Mutating a nanobody against a DUF6318 protein

The target is a DUF6318 domain-containing protein from Promicromonosporaceae.

Target sequence: MVIKPARPAAMDDDGPAGAEAAARYFLELDSYMQATGDTTEWEAMSHQSCEFCAKRRDQARQIAANGDIFSGGVSSVQVVDTYVQEPTTGLWPVDLELHESATTITDDSGEAVYRNAANSHRTIVKVGRRDNQWVIVVVGHAAS

Starting nanobody, numbered sequentially along its chain: EVQLVESGGGLVQAGGSLRLSCVASGISVDNYLMAWYRQPPGNERDWVATITIGGTGYADSVKGRFTVSRDNAKNTLYLQMNSLEPEDTATYYCWDRLNKIWGQGTLVTVSS

Folding the sequences together gives this model.
């Protein structure tokens, strides 16, 4: 049974600590969404301009529709820094190191059609507010 | 019409390189799983490489030598093949798992 990540209380903070919590929670939702096809929370937190968000949602739907099983890909997040809120956009850039566990996609006979090893990479997540809720606007490569 | 069309195969000397292309029509290569397979003469079809939204995977026999990629603007899947060996001789096929469609194949022959 795949457990839906709990919404952290820290997301109630409307400053940088809340932005950090939202970024972490969103990335942790990904493997749950891929494994279950439940896109509800992911979509609720996704800004319409977030291409990464849309592509991951579409993958989750396609895996589920084709009857495949996504396993692993669990995110562990280390926040490196939260940059100053952008004055023009209001976005909080959260700079983080993302560790993802090994990933497998298997078909309905239990045969693997995709495997990827555990990995780590640097990511920047730009988080905003919409109707007093955190929303993810950008997930991309850190500029360094 | 929905189809996948491979190209870029040919005769190459051992140690050489080729880039295969798979152009999609009527469907998008930007989906959760596209793959390359190959069928050596007189043998079964073997998995070579896979690309998903989140990553790539390779058969042990081609790791470090082959790279799968895609260009969504051109609706094309690629297989860059370096350090080719005679054992890489096969007909190469692209596979769209979402739509369950195979291409017609492109022949790669590696001479010693």
């Amino acid at each position: 049974m795949v457990i839906k990540p709990a919404r952290p209380a820290a997301m109630d903070d409307d400053g940088p600590a809340g932005a950090e919590a939202a970024a972490r929670y969103f990335l942790e939702l990904d493997s749950y969404m891929q494994a279950t096809g439940d896109t509800t929370e992911w979509e609720a937190m996704s800004h319409q301009s977030c291409e990464f968000c849309a592509k991951r949602r579409d993958q989750a739907r396609q895996i589920a529709a084709n009857g495949d099983i996504f396993s692993g890909g669990v995110s562990s997040v280390q926040v490196v820094d939260t940059y100053v809120q952008e004055p023009t956009t209001g976005l909080w850039p959260v700079d983080l190191e993302l560790h993802e566990s090994a990933t497998t996609i298997t078909d309905d006979s239990g045969e693997a059609v995709y495997r990827n090893a555990a990995n780590s990479h640097r990511t920047i997540v730009k988080v905003g507010r919409r109707d007093n809720q955190w929303v993810i606007v950008v997930v991309g490569h850190a500029a360094s | 019409e929905v189809q996948l069309v491979e190209s870029g195969g040919g005769l190459v000397q051992a140690g050489g390189s080729l880039r295969l292309s798979c152009v999609a029509s009527g469907i998008s290569v930007d989906n959760y799983l596209m793959a390359w397979y190959r069928q050596p003469p007189g043998n079964e079809r073997d998995w070579v490489a896979t690309i998903t939204i989140g990553g790539t995977g390779y058969a042990d026999s081609v790791k470090g030598r082959f790279t799968v990629s895609r260009d969504n603007a051109k609706n094309t899947l690629y297989l860059q093949m370096n350090s080719l060996e005679p054992e890489d001789t096969a007909t190469y096929y692209c596979w769209d798992r979402l739509n369950k469609i195979w291409g017609q194949g492109t022949l790669v022959t590696v001479s010693s």

Every structure here, and every verdict on binding, comes from prediction rather than measurement.

Q: What happens with threonine in place of Gly54, in the binder's CDR2 loop?

A: The design ranks far worse, so the starting sequence remains the working design. Glycine only grazes target Arg56, Gln59, Tyr114 and Asn116. Threonine rests against Arg56, while elsewhere binder Thr50 gains a hydrogen bond and binder Arg97 loses contact with target Val113. These changes do not readily explain so large a drop.

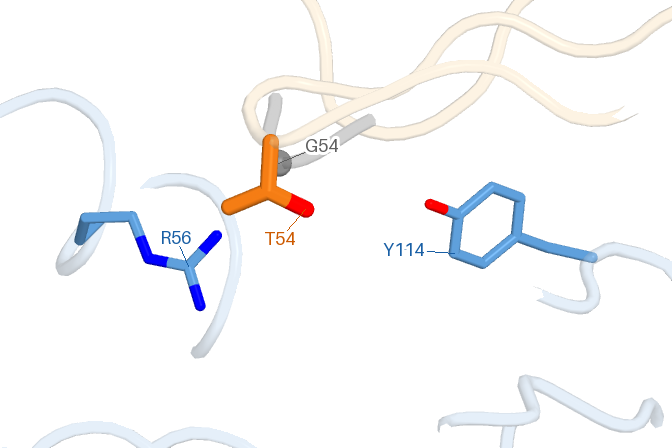
Threonine (orange) in place of binder Gly54 (gray), with target Arg56 and Tyr114 in blue. Here and below, any dashes link polar atoms that lie close in one sampled model; the description keeps to bonds found in a majority of the models.

Q: How about valine in place of Leu98, in CDR3?

A: It comes out far behind in the prediction. Leucine lies against Gln62 in a target helix. With the shorter valine the binder cannot be placed reliably, leaving no new contacts to interpret.

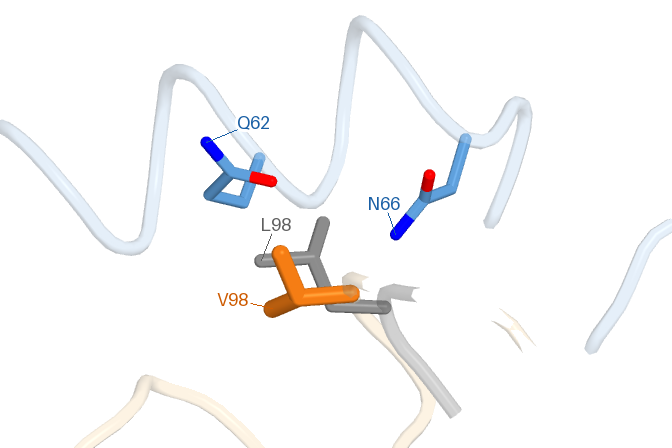
Valine in place of Leu98, with target Gln62 and Asn66.

Q: And serine in place of Asn31, in CDR1?

A: This step ranks far worse and yields no dependable binding position. Asparagine only brushes target Gln62, so its contacts do not explain the result.

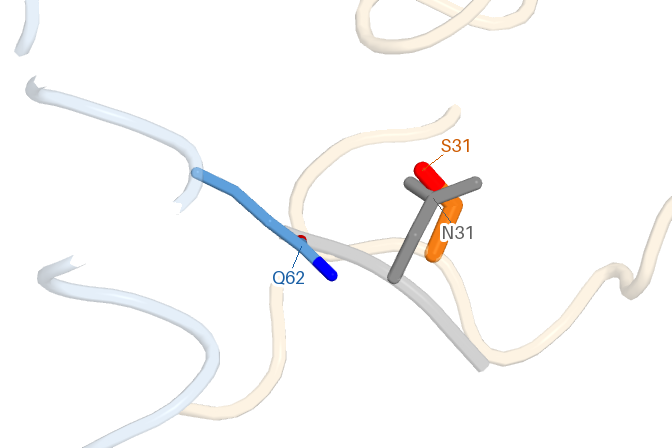
Serine in place of Asn31, with target Gln62.

Q: What if the binder takes threonine in place of Leu33, isoleucine in place of Gly54 and glycine in place of Arg97?

A: Binding is predicted to be far weaker, and the arrangement of the complex is uncertain. Leu33 and Arg97 normally touch target Val113, and Arg97 forms a salt bridge with target Asp68. Glycine cannot supply that charge, a plausible cost, but any of the mutations could be responsible.

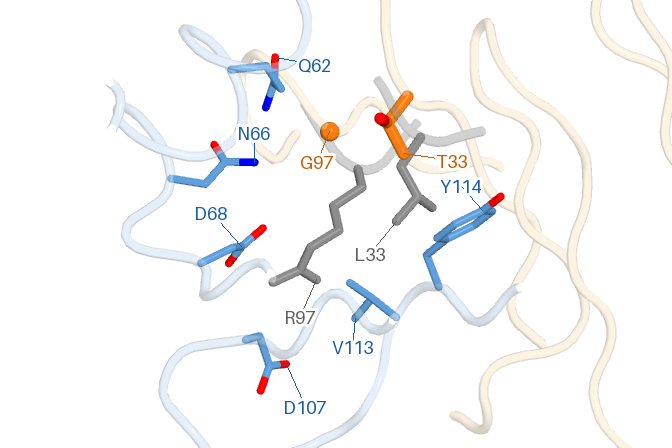
Glycine in place of Arg97 and threonine in place of Leu33, with target residues including Asp68 and Val113.

Q: How does the binder fare with leucine in place of Asn31, isoleucine in place of Tyr32 and tyrosine in place of Ile53?

A: It ranks far worse, with no trustworthy placement. In the working design, Tyr32 lies along the target helix and hydrogen-bonds to target Asn66 and Asp68, while Ile53 meets target Lys55 and Gln59. Losing the ring and hydroxyl at 32, or adding bulk at 53, may spoil that fit.

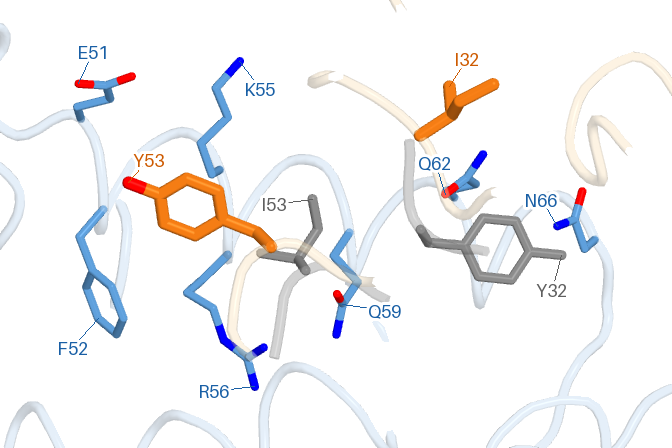
Isoleucine in place of Tyr32 and tyrosine in place of Ile53, with target residues including Lys55, Gln59 and Asn66.

Q: What about tryptophan in place of binder Tyr32, aspartate in place of Gly55 and methionine in place of Leu98?

A: The design falls far behind in the prediction, again without a reliable complex. The mutations alter Tyr32 and Leu98, which both contact target Gln62, and add charge where Gly55 skims target Tyr114 and Asn116. Their effects cannot be separated.

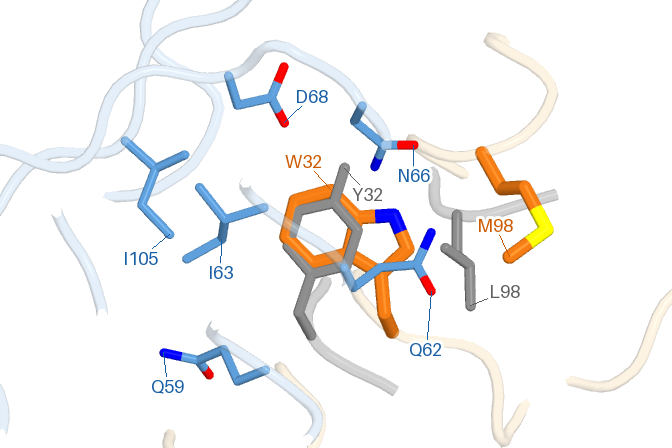
Tryptophan in place of Tyr32 and methionine in place of Leu98, with target residues including Gln62, Asn66 and Asp68.

Q: What follows from aspartate in place of binder Tyr32, serine in place of Thr50 and tyrosine in place of Arg97?

A: This ranks worse, and the binder shifts. Asp32 trades the tyrosine's contacts for a salt bridge with target Arg56, and position 50 moves from target Tyr114 to Arg115 and Asn116. Tyr97 nestles among target Ile63, Ile105, Val113 and Tyr114 and hydrogen-bonds to Asn66 and Asp68, but the arginine's salt bridge is gone. The gains apparently fail to cover the losses, and the starting sequence stays.

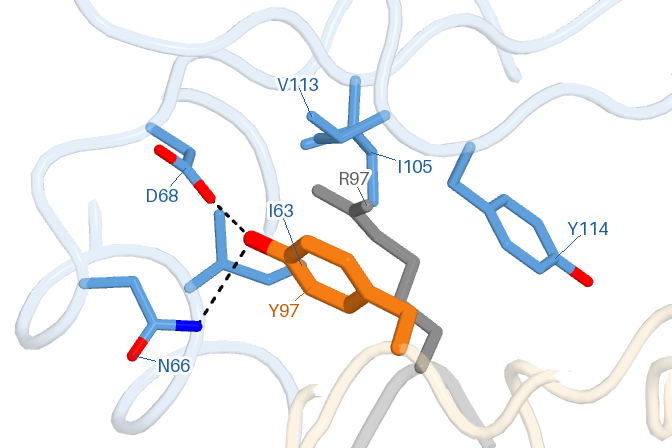
Tyrosine in place of Arg97, with the old binder overlaid on the new placement and target residues including Ile63, Asp68 and Tyr114.

Q: What happens with serine in place of binder Asn31, isoleucine in place of Thr52 and valine in place of Leu98?

A: The combination ranks better and becomes the working design. Ile52 keeps threonine's contact with target Tyr114 and also reaches Ile105. Val98 still meets target Gln62, and Ser31 has no lasting contact. Binder Leu33, Trp47 and Thr50 gain contacts on the target's strands, while Tyr32 lets go of target Asn66.

Ser31 and Val98 each rank far worse alone, so context matters. A reasonable inference is that isoleucine suits the hydrophobic strand surface, although it is never tested by itself.

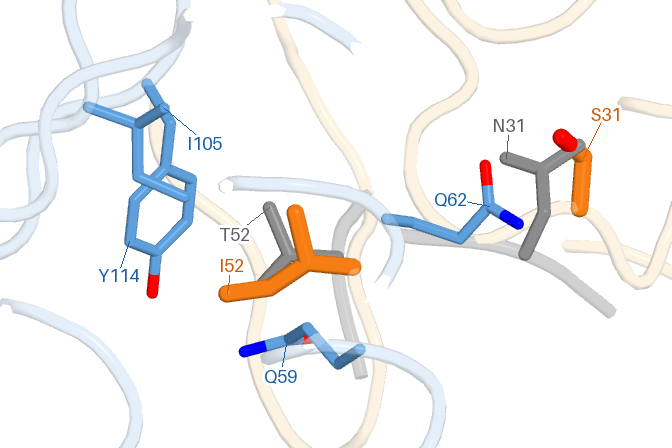
Isoleucine in place of Thr52 and serine in place of Asn31, with target Gln59, Gln62, Ile105 and Tyr114.

Q: How does leucine in place of binder Ile53 compare?

A: It ranks about the same and is not kept. Isoleucine touches target Lys55 and Gln59, with hydrogen bonds from its backbone to Arg56 and Gln59. Leucine lies against Asp58 and Gln59 without those bonds, suggesting that the helix tolerates a similarly sized side chain.

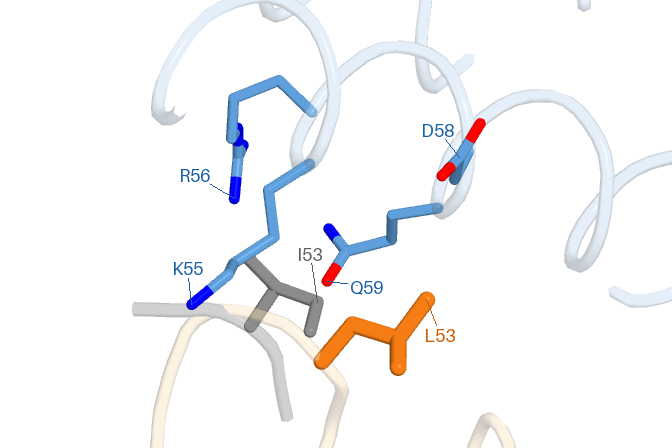
Leucine in place of Ile53, with target Lys55, Arg56, Asp58 and Gln59.

Q: What does tryptophan in place of Thr56, in CDR2, do?

A: The design is predicted to bind more weakly. Both residues merely skim target Tyr114, Arg115 and Asn116, so the large ring adds no firm contact, and the reason for the drop is unclear.

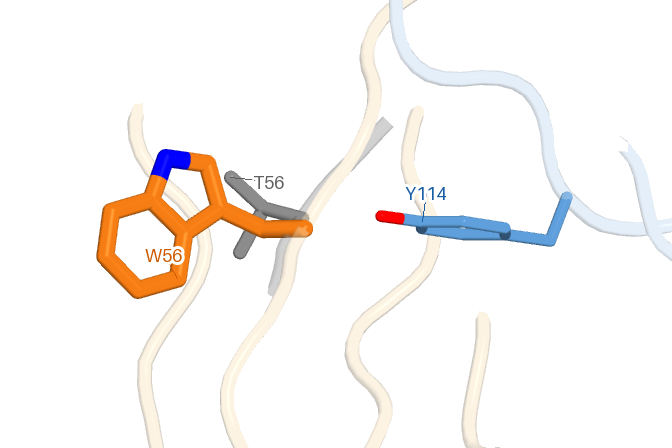
Tryptophan in place of Thr56, with target Tyr114.

Q: And proline in place of binder Val98?

A: The prediction is about level, so valine stays. Proline gives up target Gln62 and only brushes Asn66. Gains and losses elsewhere may balance out, as binder Tyr32, for example, exchanges target Gln59 for Asn66.

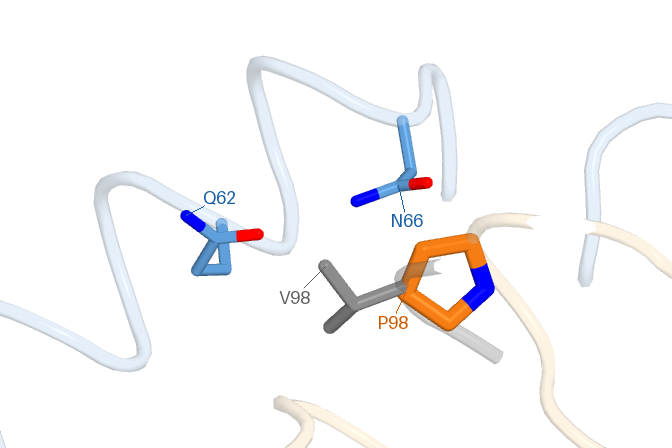
Proline in place of Val98, with target Gln62 and Asn66.

Q: How about phenylalanine in place of Gly55, in CDR2?

A: It comes out ahead in the prediction and joins the working design. Glycine hardly reaches target Tyr114, whereas phenylalanine lies against target Arg56 and Glu100. An aromatic ring can stack on arginine and cover the carbon portions of charged side chains, which may explain the gain.

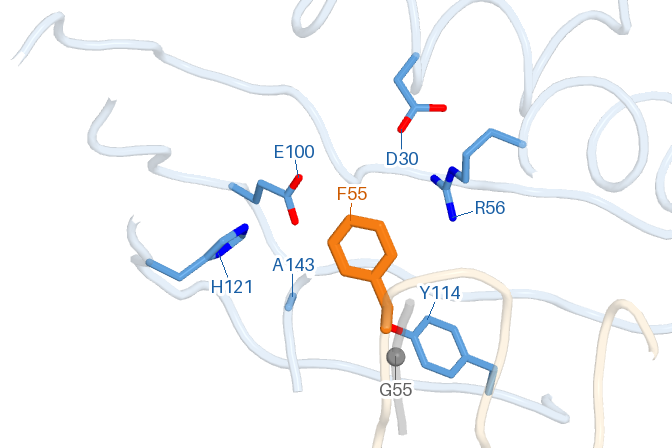
Phenylalanine in place of Gly55, with target residues including Arg56, Glu100 and Tyr114.

Q: What if CDR2 takes threonine in place of Gly54, glycine in place of Phe55 and isoleucine in place of Thr56?

A: The design is predicted to bind more tightly, and all three mutations are carried forward. Where Gly54 grazes target Phe52, Thr54 sits against Lys55, Arg56 and Gln59 and hydrogen-bonds to Arg56 and Gln59. The phenylalanine's contacts disappear, and position 56 remains marginal. Binder Lys100 gains a salt bridge to target Asp108, while binder Asp30 loses its bridge to Lys55.

The same threonine ranks far worse in the first step. Its fit therefore seems to depend on its surroundings, perhaps Ile52 or Ile56, and it cannot take sole credit.

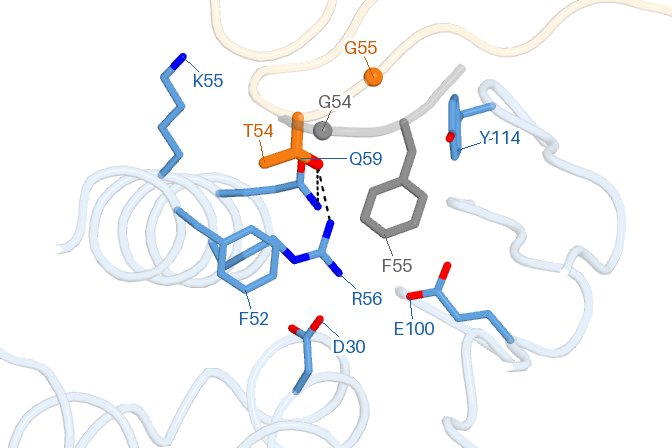
Threonine in place of Gly54 and glycine in place of Phe55, with target residues including Lys55, Arg56, Gln59 and Glu100.

Q: What comes of tryptophan in place of binder Ile53, leucine in place of Ile56 and histidine in place of Val98?

A: The step ranks worse. Position 53 exchanges target Lys55 for Gln62, and binder Tyr32 loses target Asn66. Previously faint contacts become hydrogen bonds, from the Leu56 backbone to target Tyr114 and from His98 to target Gln62 and Asn66. Extra hydrogen bonds evidently do not guarantee a better prediction.

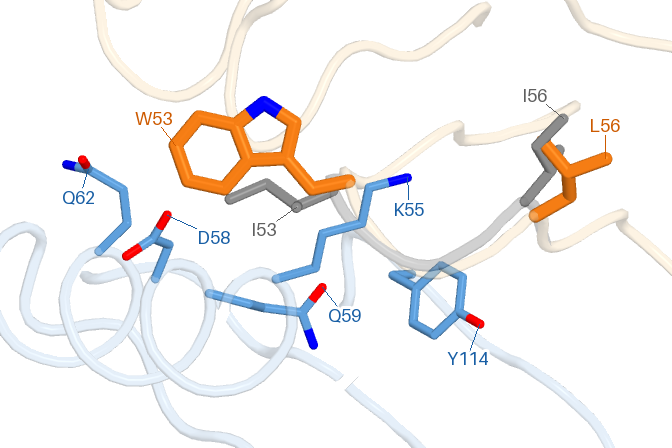
Tryptophan in place of Ile53 and leucine in place of Ile56, with target residues including Lys55, Gln62 and Tyr114.

Q: How does the binder fare with isoleucine in place of Leu33, phenylalanine in place of Ile53 and threonine in place of Ile56?

A: It comes out far behind in the prediction. Position 33 still touches target Val113, and Phe53 keeps target Asp58 and Gln59 but loses Lys55. Binder Thr50 loses its hold on Val113, as does Trp47 on target Tyr114. A looser fit on the strands may contribute, though no mutation is isolated.

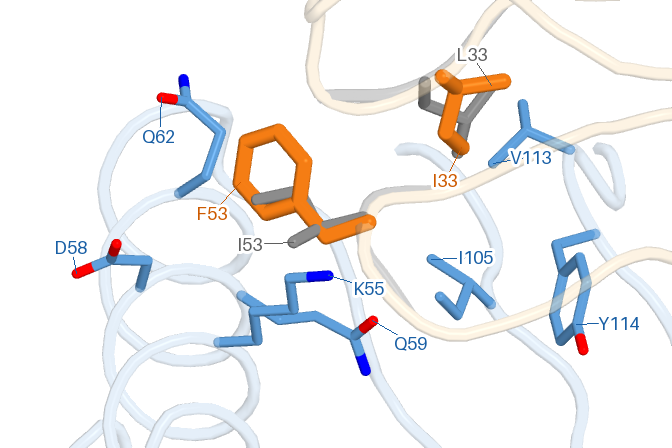
Phenylalanine in place of Ile53 and isoleucine in place of Leu33, with target residues including Lys55, Gln59 and Val113.

Q: What about asparagine in place of binder Thr54?

A: Predicted binding is far weaker, so threonine stays. Asparagine still touches target Arg56 but loses Lys55, Gln59 and the hydrogen bonds. Polarity alone seems insufficient: in this loop, threonine's compact branched shape may place its hydroxyl where the helix can use it.

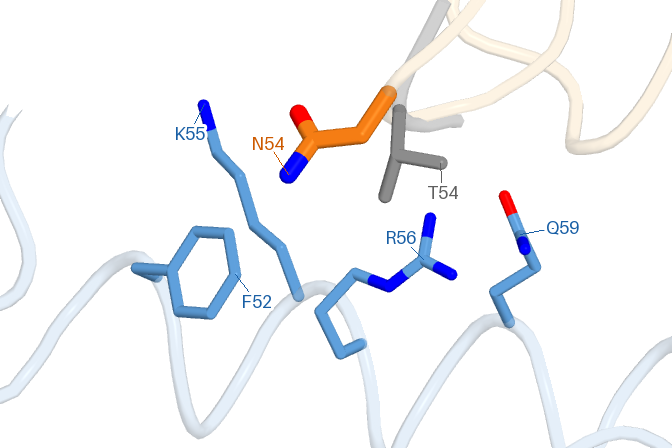
Asparagine in place of Thr54, with target Phe52, Lys55, Arg56 and Gln59.

The best design overall is the working design carrying Ser31, Ile52, Thr54, Ile56 and Val98. It ranks far better than the start, and its interface is predicted with confidence.

Final sequence: EVQLVESGGGLVQAGGSLRLSCVASGISVDSYLMAWYRQPPGNERDWVATIIITGIGYADSVKGRFTVSRDNAKNTLYLQMNSLEPEDTATYYCWDRVNKIWGQGTLVTVSS

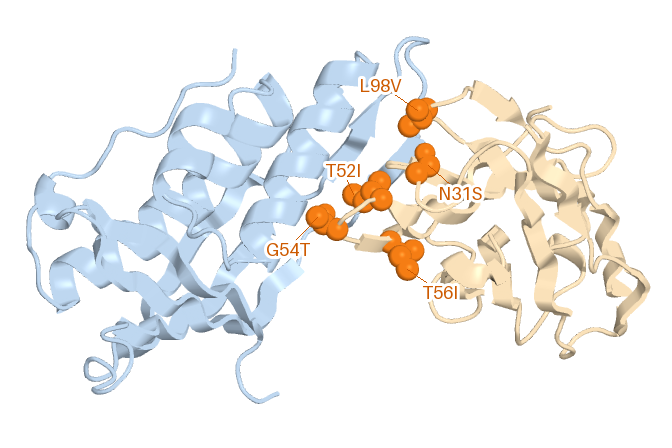
The whole final complex, with the target pale blue, the binder pale orange and side chains that differ from the start as orange spheres.

The predictions favor a binder that holds both the target's helix and its neighboring strands. On the strands, they favor hydrophobic cover for target Ile105, Val113 and Tyr114, supplied by binder Leu33, Trp47, Ile52 and Trp95, with Trp47 and Thr50 hydrogen-bonding to the Val113 backbone. On the helix, they favor isoleucine or leucine at binder position 53 and, alongside the other retained mutations, threonine at 54. Phenylalanine at 55 helps in a loop with glycine at 54. Binder Tyr32 offers a ring to the helix and a hydrogen bond to target Asp68, while the positive Arg97 pairs with target Asp68 and Asp108, and Lys100 with Asp108.

The predictions disfavor asparagine at binder position 54 and tryptophan at 56. Designs that replace Tyr32 or Arg97, or put an aromatic residue at 53, also rank worse, though always with other mutations present. Ser31, Thr54 and Val98 are favored only in combination, since each ranks far worse when added alone to the starting sequence.